The target was an alkyl sulfatase dimerisation domain-containing protein from Actinomycetota.

Target sequence: MGGTAELITKATKAFEEGDYRWVVQVMNHAVFADPNNAEARNLQADAFEQLGYQSESGTWRNAYLTAARELRYGSLRIPASMGRQIAHAIQLINSLT

Starting minibinder sequence: SSPAKDAAFVSLVAGAPLSHRDLLLEMLQEFGEQAEYEEELGYGGEELNSEEIQILIMLATQRFLRRYFEKYGEKVSLADAMKVKQMFVLVFQ

A model of the two together, with the target as the first chain:
């Protein structure tokens, strides 16, 4: 737990330097260790927003901005193309009972 | 999906605590409803590239860990969190 605050401090400096991909990667670890740490979650969302704004691809821009919205507001969008894999996984889980 | 992936997924879920299985099923049902709604509206379901899939896995895993703490008042161990991540890998990849 004490290491999470130090990790956030280092990632904040990296964010100020524009190393947004590194911030995303490092903050994923911090959120894993402490999933209710709003500071880590918001910093990761900020980094995803920057990646989204700087993306030249519409698909990648949407993915990054969607990630930021999920981290801030819990509004993850699941594309239609994932429907079959999800339905199959549900059937497999149900087969365990 | 392949028989090997199905077996790996079933093995992971069968070895997980019941509370993890229940939350996973609840979340997958919600994801499935979202995907069906998108299809019903006629929105084109573009295939996700590998980076987009990794982001989806990350977000789903983080949502699981957050909702688990909210629902049960306990954190998922790091070892179990990695297993949950692998469950979402097997679903989305």
């Amino acid at each position: 737990m004490g290491g999470t605050a130090e990790l956030i401090t280092k990632a904040t400096k990296a964010f100020e330097e524009g190393d947004y991909r590194w911030v995303v990667q490092v903050m994923n670890h911090a959120v894993f260790a402490d999933p209710n740490n709003a500071e880590a979650r918001n910093l990761q969302a900020d980094a995803f927003e920057q990646l989204g704004y700087q993306s030249e691809s519409g698909t990648w821009r949407n993915a990054y901005l969607t990630a930021a919205r999920e981290l801030r507001y819990g509004s993850l969008r699941i594309p239609a193309s994932m429907g079959r894999q999800i339905a199959h996984a549900i059937q497999l889980i149900n087969s365990l009972t | 999906s392949s028989p090997a992936k199905d077996a790996a997924f079933v093995s992971l879920v069968a070895g997980a605590p019941l509370s993890h299985r229940d939350l996973l099923l609840e979340m997958l049902q919600e994801f499935g409803e979202q995907a069906e709604y998108e299809e019903e509206l006629g929105y084109g379901g573009e295939e996700l590239n590998s980076e987009e899939i990794q982001i989806l896995i990350m977000l789903a895993t983080q949502r699981f860990l957050r909702r688990y703490f909210e629902k049960y008042g306990e954190k998922v161990s790091l070892a179990d969190a990695m297993k949950v991540k692998q469950m979402f890998v097997l679903v989305f990849q």

All structures were predicted, and changes in binding were judged by a computed score rather than by experiment.

## Mutant 1: Positions 28 and 52

Leu28→Trp in helix 2 and Glu52→Lys in helix 3 were predicted to impair binding. Leu28 had rested against target Ile90, whereas tryptophan found no steady partner, and position 52 moved from target Ala63 to Trp60. The binder adopted a different pose, perhaps to accommodate the indole or the reversed charge. The starting design remained the reference, the best design so far.

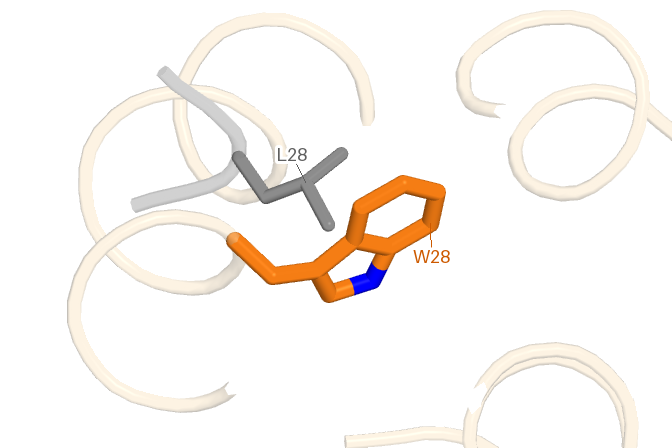
Leu28→Trp, with the old binder laid onto the new pose, the old side chain gray and the new orange; target residues, otherwise blue, are too distant to appear. Dashes in these pictures mark polar contacts in a single prediction; only those that persist from model to model count as bonds in the text.

## Mutant 2: Positions 31 and 48

Phe31→Tyr in helix 2 and Leu48→Phe in the following loop gave a predicted loss. Both kept some partners, but position 31 lost target Ile86 and position 48 lost target Met82. These nonpolar surfaces may have accommodated the added hydroxyl or bulk poorly.

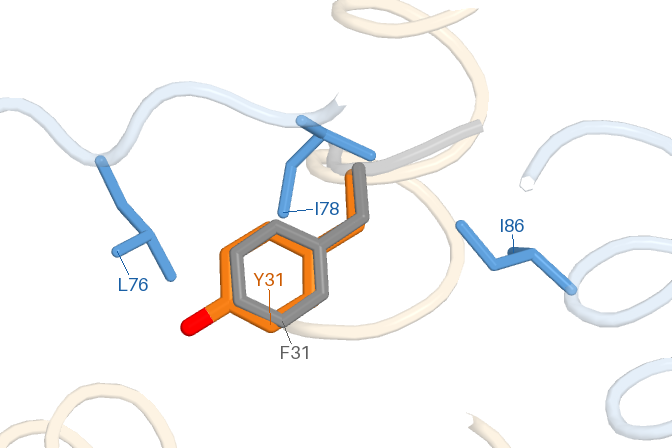
Phe31→Tyr with target Leu76, Ile78 and Ile86.

## Mutant 3: Positions 24 and 56

The mutant carrying Leu24→Phe in helix 2 and Leu56→Arg in helix 3 was superior by the score and became the reference. Phenylalanine kept leucine's contact with target Ile93. Position 56 traded packing against target Leu76 for a hydrogen bond to the backbone of target Arg77. That bond or the broader ring may have outweighed the repulsion between the arginines.

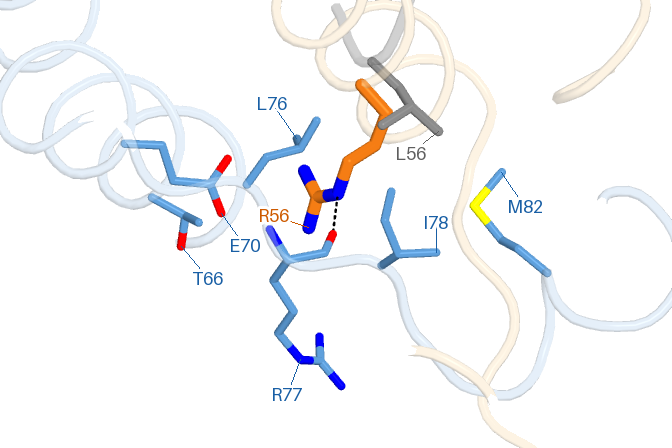
Leu56→Arg amid target residues including Glu70, Leu76, Arg77 and Ile78.

## Mutant 4: Positions 16 and 43

Two loop substitutions, Ala16→Leu and Tyr43→His, left predicted binding essentially unchanged and were not retained. Position 16 had no lasting target contact in either form, and both rings at position 43 only grazed target Ala80.

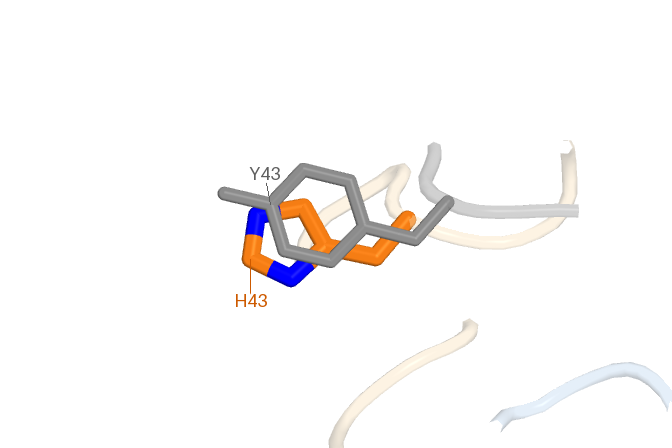
Tyr43→His, with no target residue near enough to draw.

## Mutant 5: Positions 34 and 38

Gln34→Arg and Glu38→Trp, both in helix 2, were inferior by the score. Gln34 had hydrogen-bonded to the target backbone at Leu76 and Ile78, residues that arginine scarcely reached. Tryptophan lay against target Arg77 but forfeited glutamate's salt bridge to it and a hydrogen bond to the backbone of target Ala80. Bulk was apparently a poor replacement for matched polar groups.

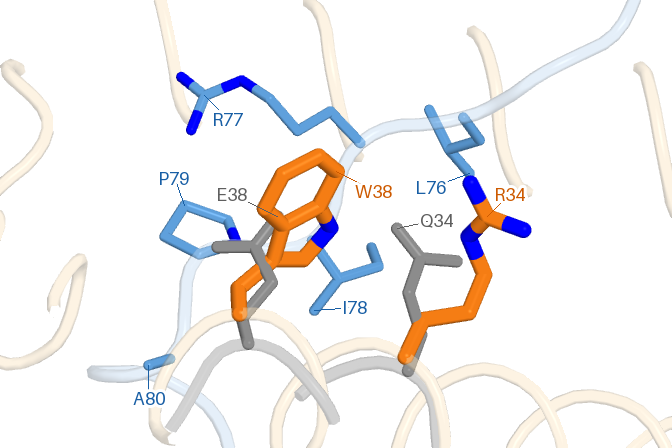
Gln34→Arg and Glu38→Trp beside target Leu76 through Ala80.

## Mutant 6: Positions 51 and 78

Glu51→Gln in helix 3 with Leu78→Val in helix 4 produced a predicted loss. Glutamine touched target Trp60 but lacked glutamate's salt bridge to target Arg21 and its contacts with Tyr64. The shorter valine no longer reached target Phe32. Either change could have been responsible.

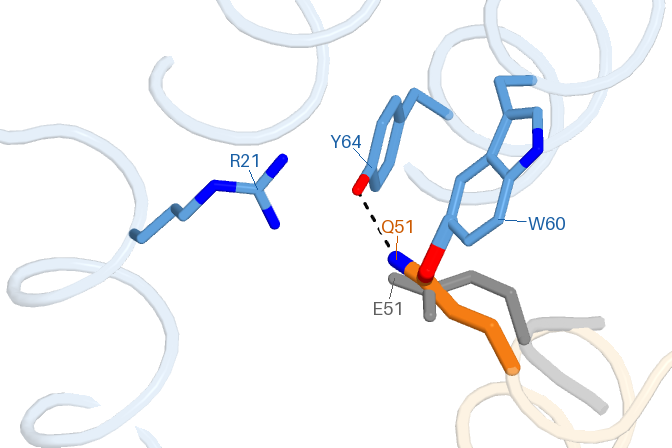
Glu51→Gln with target Arg21, Trp60 and Tyr64.

## Mutant 7: Positions 62 and 70

Gln62→His and Glu70→His in the binder's helix 3 were predicted to impair binding. Gln62, whose amide can both donate and accept hydrogen bonds, had linked target Asn28 and Gln44; histidine bonded only to Asn28. Binder Glu70 had merely brushed target Asn36, making position 62 the likelier cause.

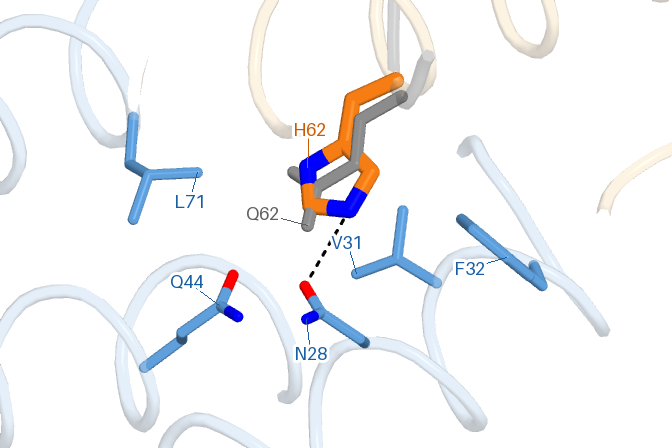
Gln62→His with target Asn28, Val31, Phe32, Gln44 and Leu71.

## Mutant 8: Positions 24 and 63

Phe24→Tyr in helix 2 and Arg63→Ile in helix 3 were neutral by the score and were not kept. Tyrosine had little contact with target Ile93. Isoleucine replaced arginine's hydrogen bond to the backbone of target Gly74 with packing against Gly74 and Ser75, which may have offset the losses.

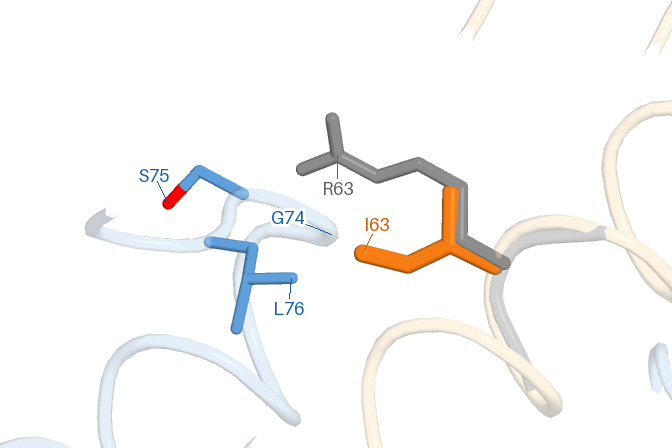
Arg63→Ile beside target Gly74, Ser75 and Leu76.

## Mutant 9: Positions 51 and 60

Glu51→Leu and Ala60→Ser in helix 3 brought a predicted gain, and both entered the reference. Leucine gave up the salt bridge to target Arg21 and the hydrogen bond to Tyr64, but lay against both Trp60 and Tyr64. Position 60 stayed at the fringe of target Leu76. Nonpolar packing on the aromatic pair plausibly repaid the lost polar bonds, as glutamine may have been unable to do.

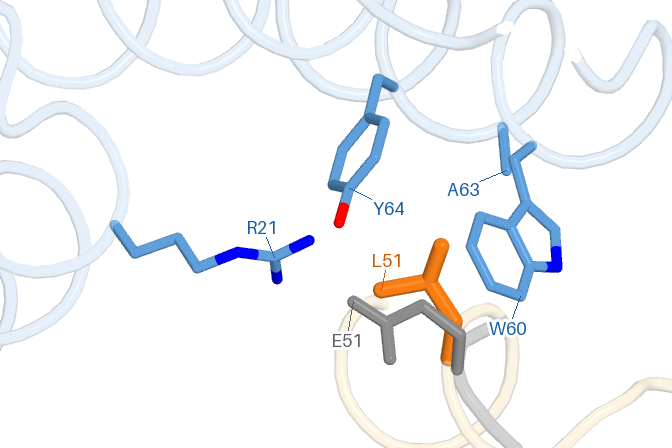
Glu51→Leu with target Arg21, Trp60, Ala63 and Tyr64.

## Mutant 10: Positions 13 and 55

Val13→Phe in helix 1 and Ile55→Tyr in helix 3 caused a large predicted loss. Position 13 still met target Ile93 and Leu96, while position 55 exchanged target Ala63 for Phe48. Binder Ala14 and Phe24, however, lost their contacts with Leu96 and Ile93, respectively, suggesting that the added bulk displaced neighboring parts of the interface.

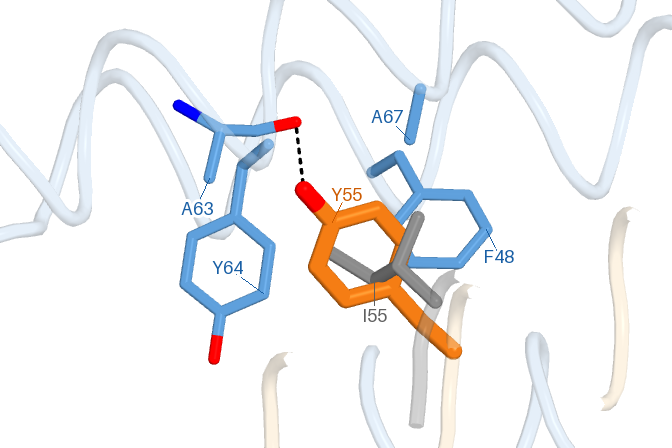
Ile55→Tyr with target Phe48, Ala63, Tyr64 and Ala67.

## Mutant 11: Positions 31 and 50

Phe31→Met in helix 2 and Ser50→Pro at the start of helix 3 were predicted to improve binding greatly, establishing a new reference. The contacts did not readily explain this: methionine kept target Ile78 but lost Leu76 and Ile86, and neither residue at position 50 engaged the target steadily. Flexible methionine may have let neighbors settle, or proline may have steadied the helix's first turn.

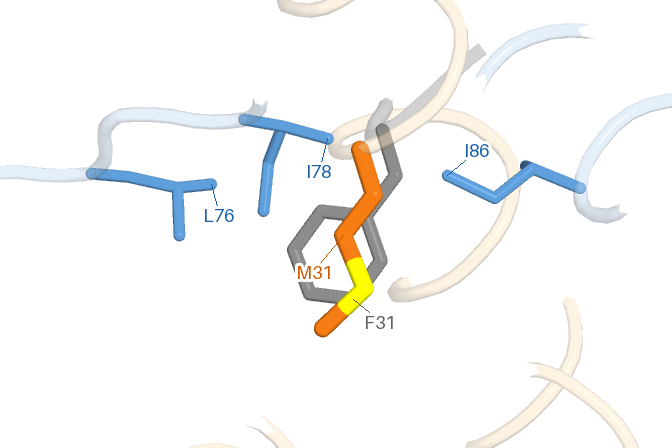
Phe31→Met with target Leu76, Ile78 and Ile86.

## Mutant 12: Positions 28 and 62

Leu28→Trp in helix 2 combined with Gln62→Val in helix 3 was far inferior by the score. The binder could not be placed reliably, so its new contacts were unknown. Tryptophan may have been too large for leucine's site on target Ala89 and Ile90, and valine's side chain could not reproduce the hydrogen bonds to target Asn28 and Gln44.

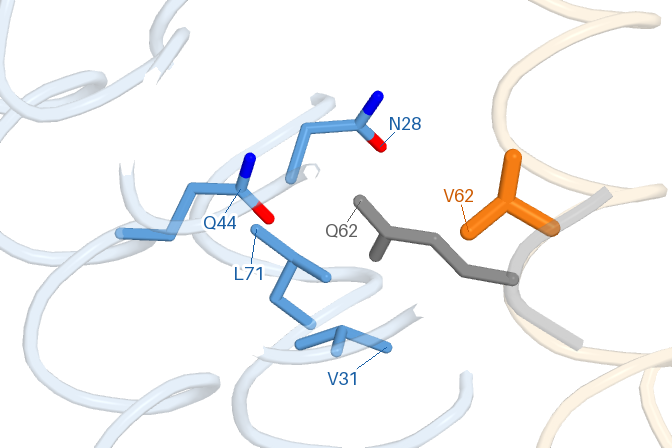
Gln62→Val, laid onto the reference pose, with target Asn28, Val31, Gln44 and Leu71.

## Mutant 13: Positions 32 and 34

Gly32→Ser and Gln34→Ile in helix 2 made no appreciable difference to the score, and the reference stood. Position 32 stayed marginal near target Ile86, while isoleucine preserved the packing against target Leu76 and Ile78. Gln34 no longer hydrogen-bonded to their backbone in this reference, which may explain why a nonpolar replacement was tolerated.

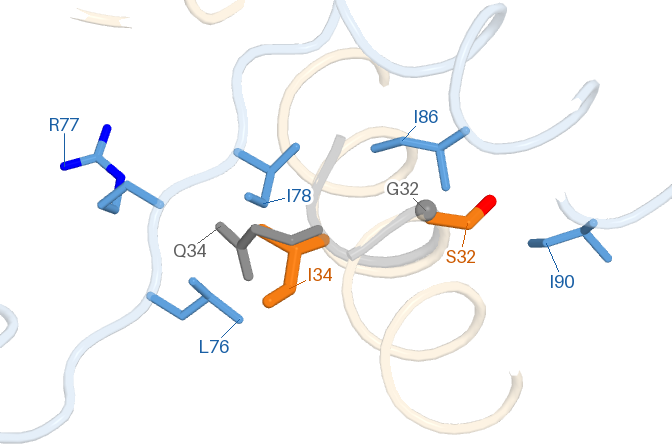
Gly32→Ser and Gln34→Ile with target Leu76, Arg77, Ile78, Ile86 and Ile90.

## Mutant 14: Positions 63 and 75

Arg63→Tyr in helix 3 and Lys75→Tyr in the next loop led to a predicted loss. The tyrosines retained contact with target Leu76 and Pro35, respectively. Gone were Arg63's salt bridge to target Glu70, its hydrogen bonds to the Gly74 and Ser75 backbone, and Lys75's bond to the backbone of target Ala33. Isoleucine had been tolerated when Arg63 lacked that bridge, so the cost may have depended on context or arisen at position 75.

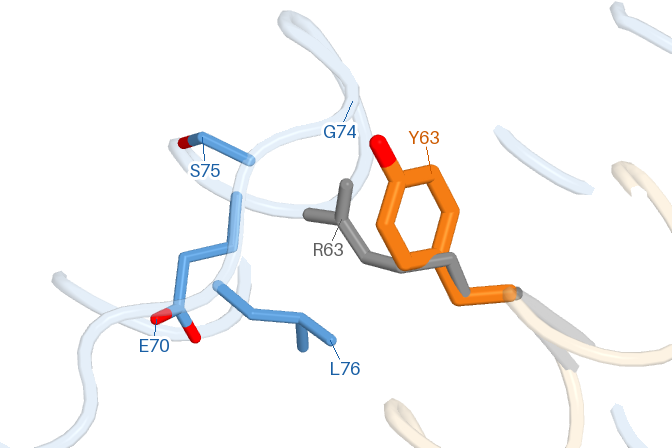
Arg63→Tyr with target Glu70, Gly74, Ser75 and Leu76.

## Mutant 15: Positions 9 and 62

Phe9→Leu in helix 1 and Gln62→Met in helix 3 were predicted to impair binding severely. Phenylalanine had spanned target Ala89, Leu92 and Ile93, but leucine reached only Ala89. Methionine stayed against target Val31 without bonding to Asn28 or Gln44. Both changes probably contributed, although their effects were not separated.

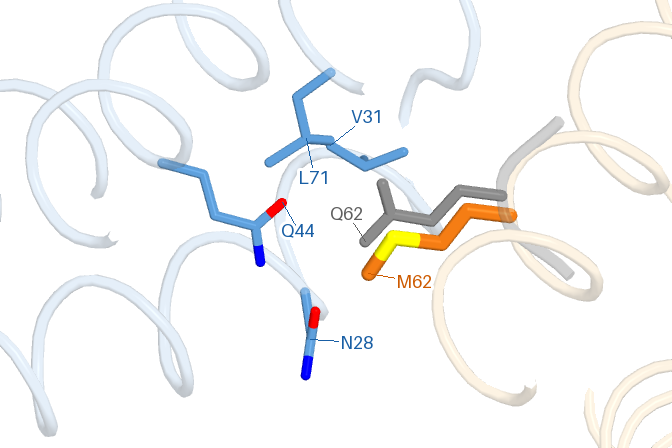
Gln62→Met with target Asn28, Val31, Gln44 and Leu71.

## Mutant 16: Positions 48 and 56

With Leu48→Phe in the loop and Arg56→Asn in helix 3, the mutant was far inferior by the score. Phenylalanine kept leucine's partners, target Pro79 and Met82. Arg56 had by now formed a salt bridge with target Glu70 and packed against Ile78; the short, neutral asparagine did neither. Binder Arg63 also lost its bridge to Glu70, pointing to disrupted charge pairing as a likely cause.

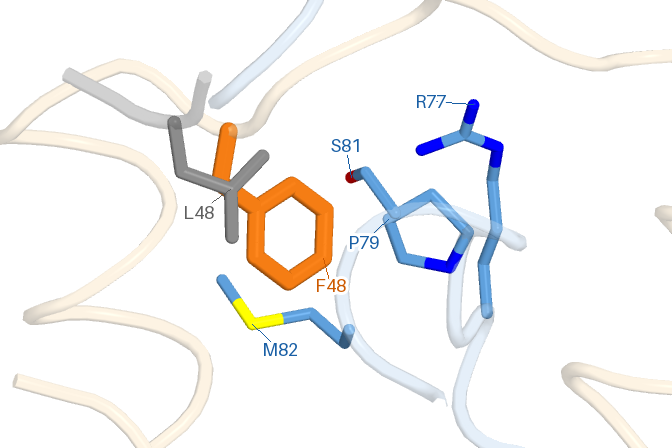
Leu48→Phe with target Arg77, Pro79, Ser81 and Met82.

## Mutant 17: Positions 31 and 51

The reversions Met31→Phe in helix 2 and Leu51→Glu in helix 3 gave a predicted loss. Phenylalanine regained target Leu76 and Ile86, and glutamate recovered its bonds to target Arg21 and Tyr64, so the direct contacts did not explain the outcome. The result favored Met31 and Leu51 as a pair without distinguishing between them.

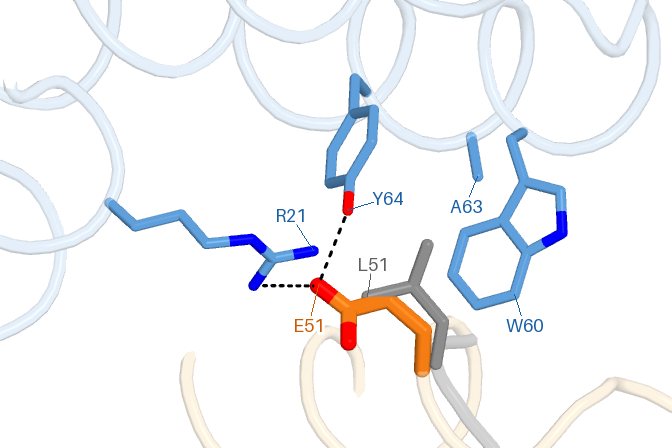
Leu51→Glu with target Arg21, Trp60, Ala63 and Tyr64.

## The resulting design

Mutant 11 was the best overall, far superior to the start by the score and with a confidently predicted interface. It carried Leu24→Phe, Phe31→Met, Ser50→Pro, Glu51→Leu, Leu56→Arg and Ala60→Ser.

Final sequence: SSPAKDAAFVSLVAGAPLSHRDLFLEMLQEMGEQAEYEEELGYGGEELNPLEIQIRIMLSTQRFLRRYFEKYGEKVSLADAMKVKQMFVLVFQ

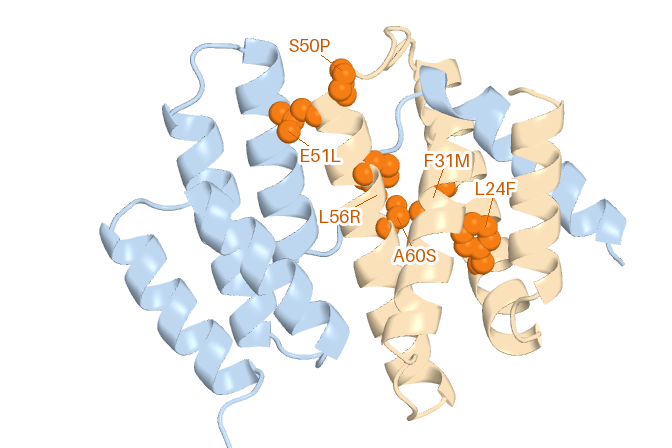
The final complex, with the target pale blue, the binder pale orange and the substituted side chains as orange spheres.

The predictions favored nonpolar side chains of fitting size over the target's hydrophobic surfaces. Binder Phe9, Val13, Phe24 and Leu28 covered the target helix from Ala89 to Leu96. Met31 met target Ile78, Leu51 lay on target Trp60 and Tyr64, and Ile55 contacted target Phe48, Ala63 and Tyr64.

The favored polar groups had specific partners. Glutamine at binder position 62 joined target Asn28 and Gln44, and every mutant that replaced it was inferior. Long, positive side chains at 56 and 63 paired with target Glu70, as did an acid at 38 with target Arg77.

Because substitutions came in pairs, individual warnings remained inferences. The predictions disfavored large aromatics at binder positions 13, 28, 38, 48 and 55, a smaller side chain at 9, a short neutral one at 56, and loss of the amide at 62.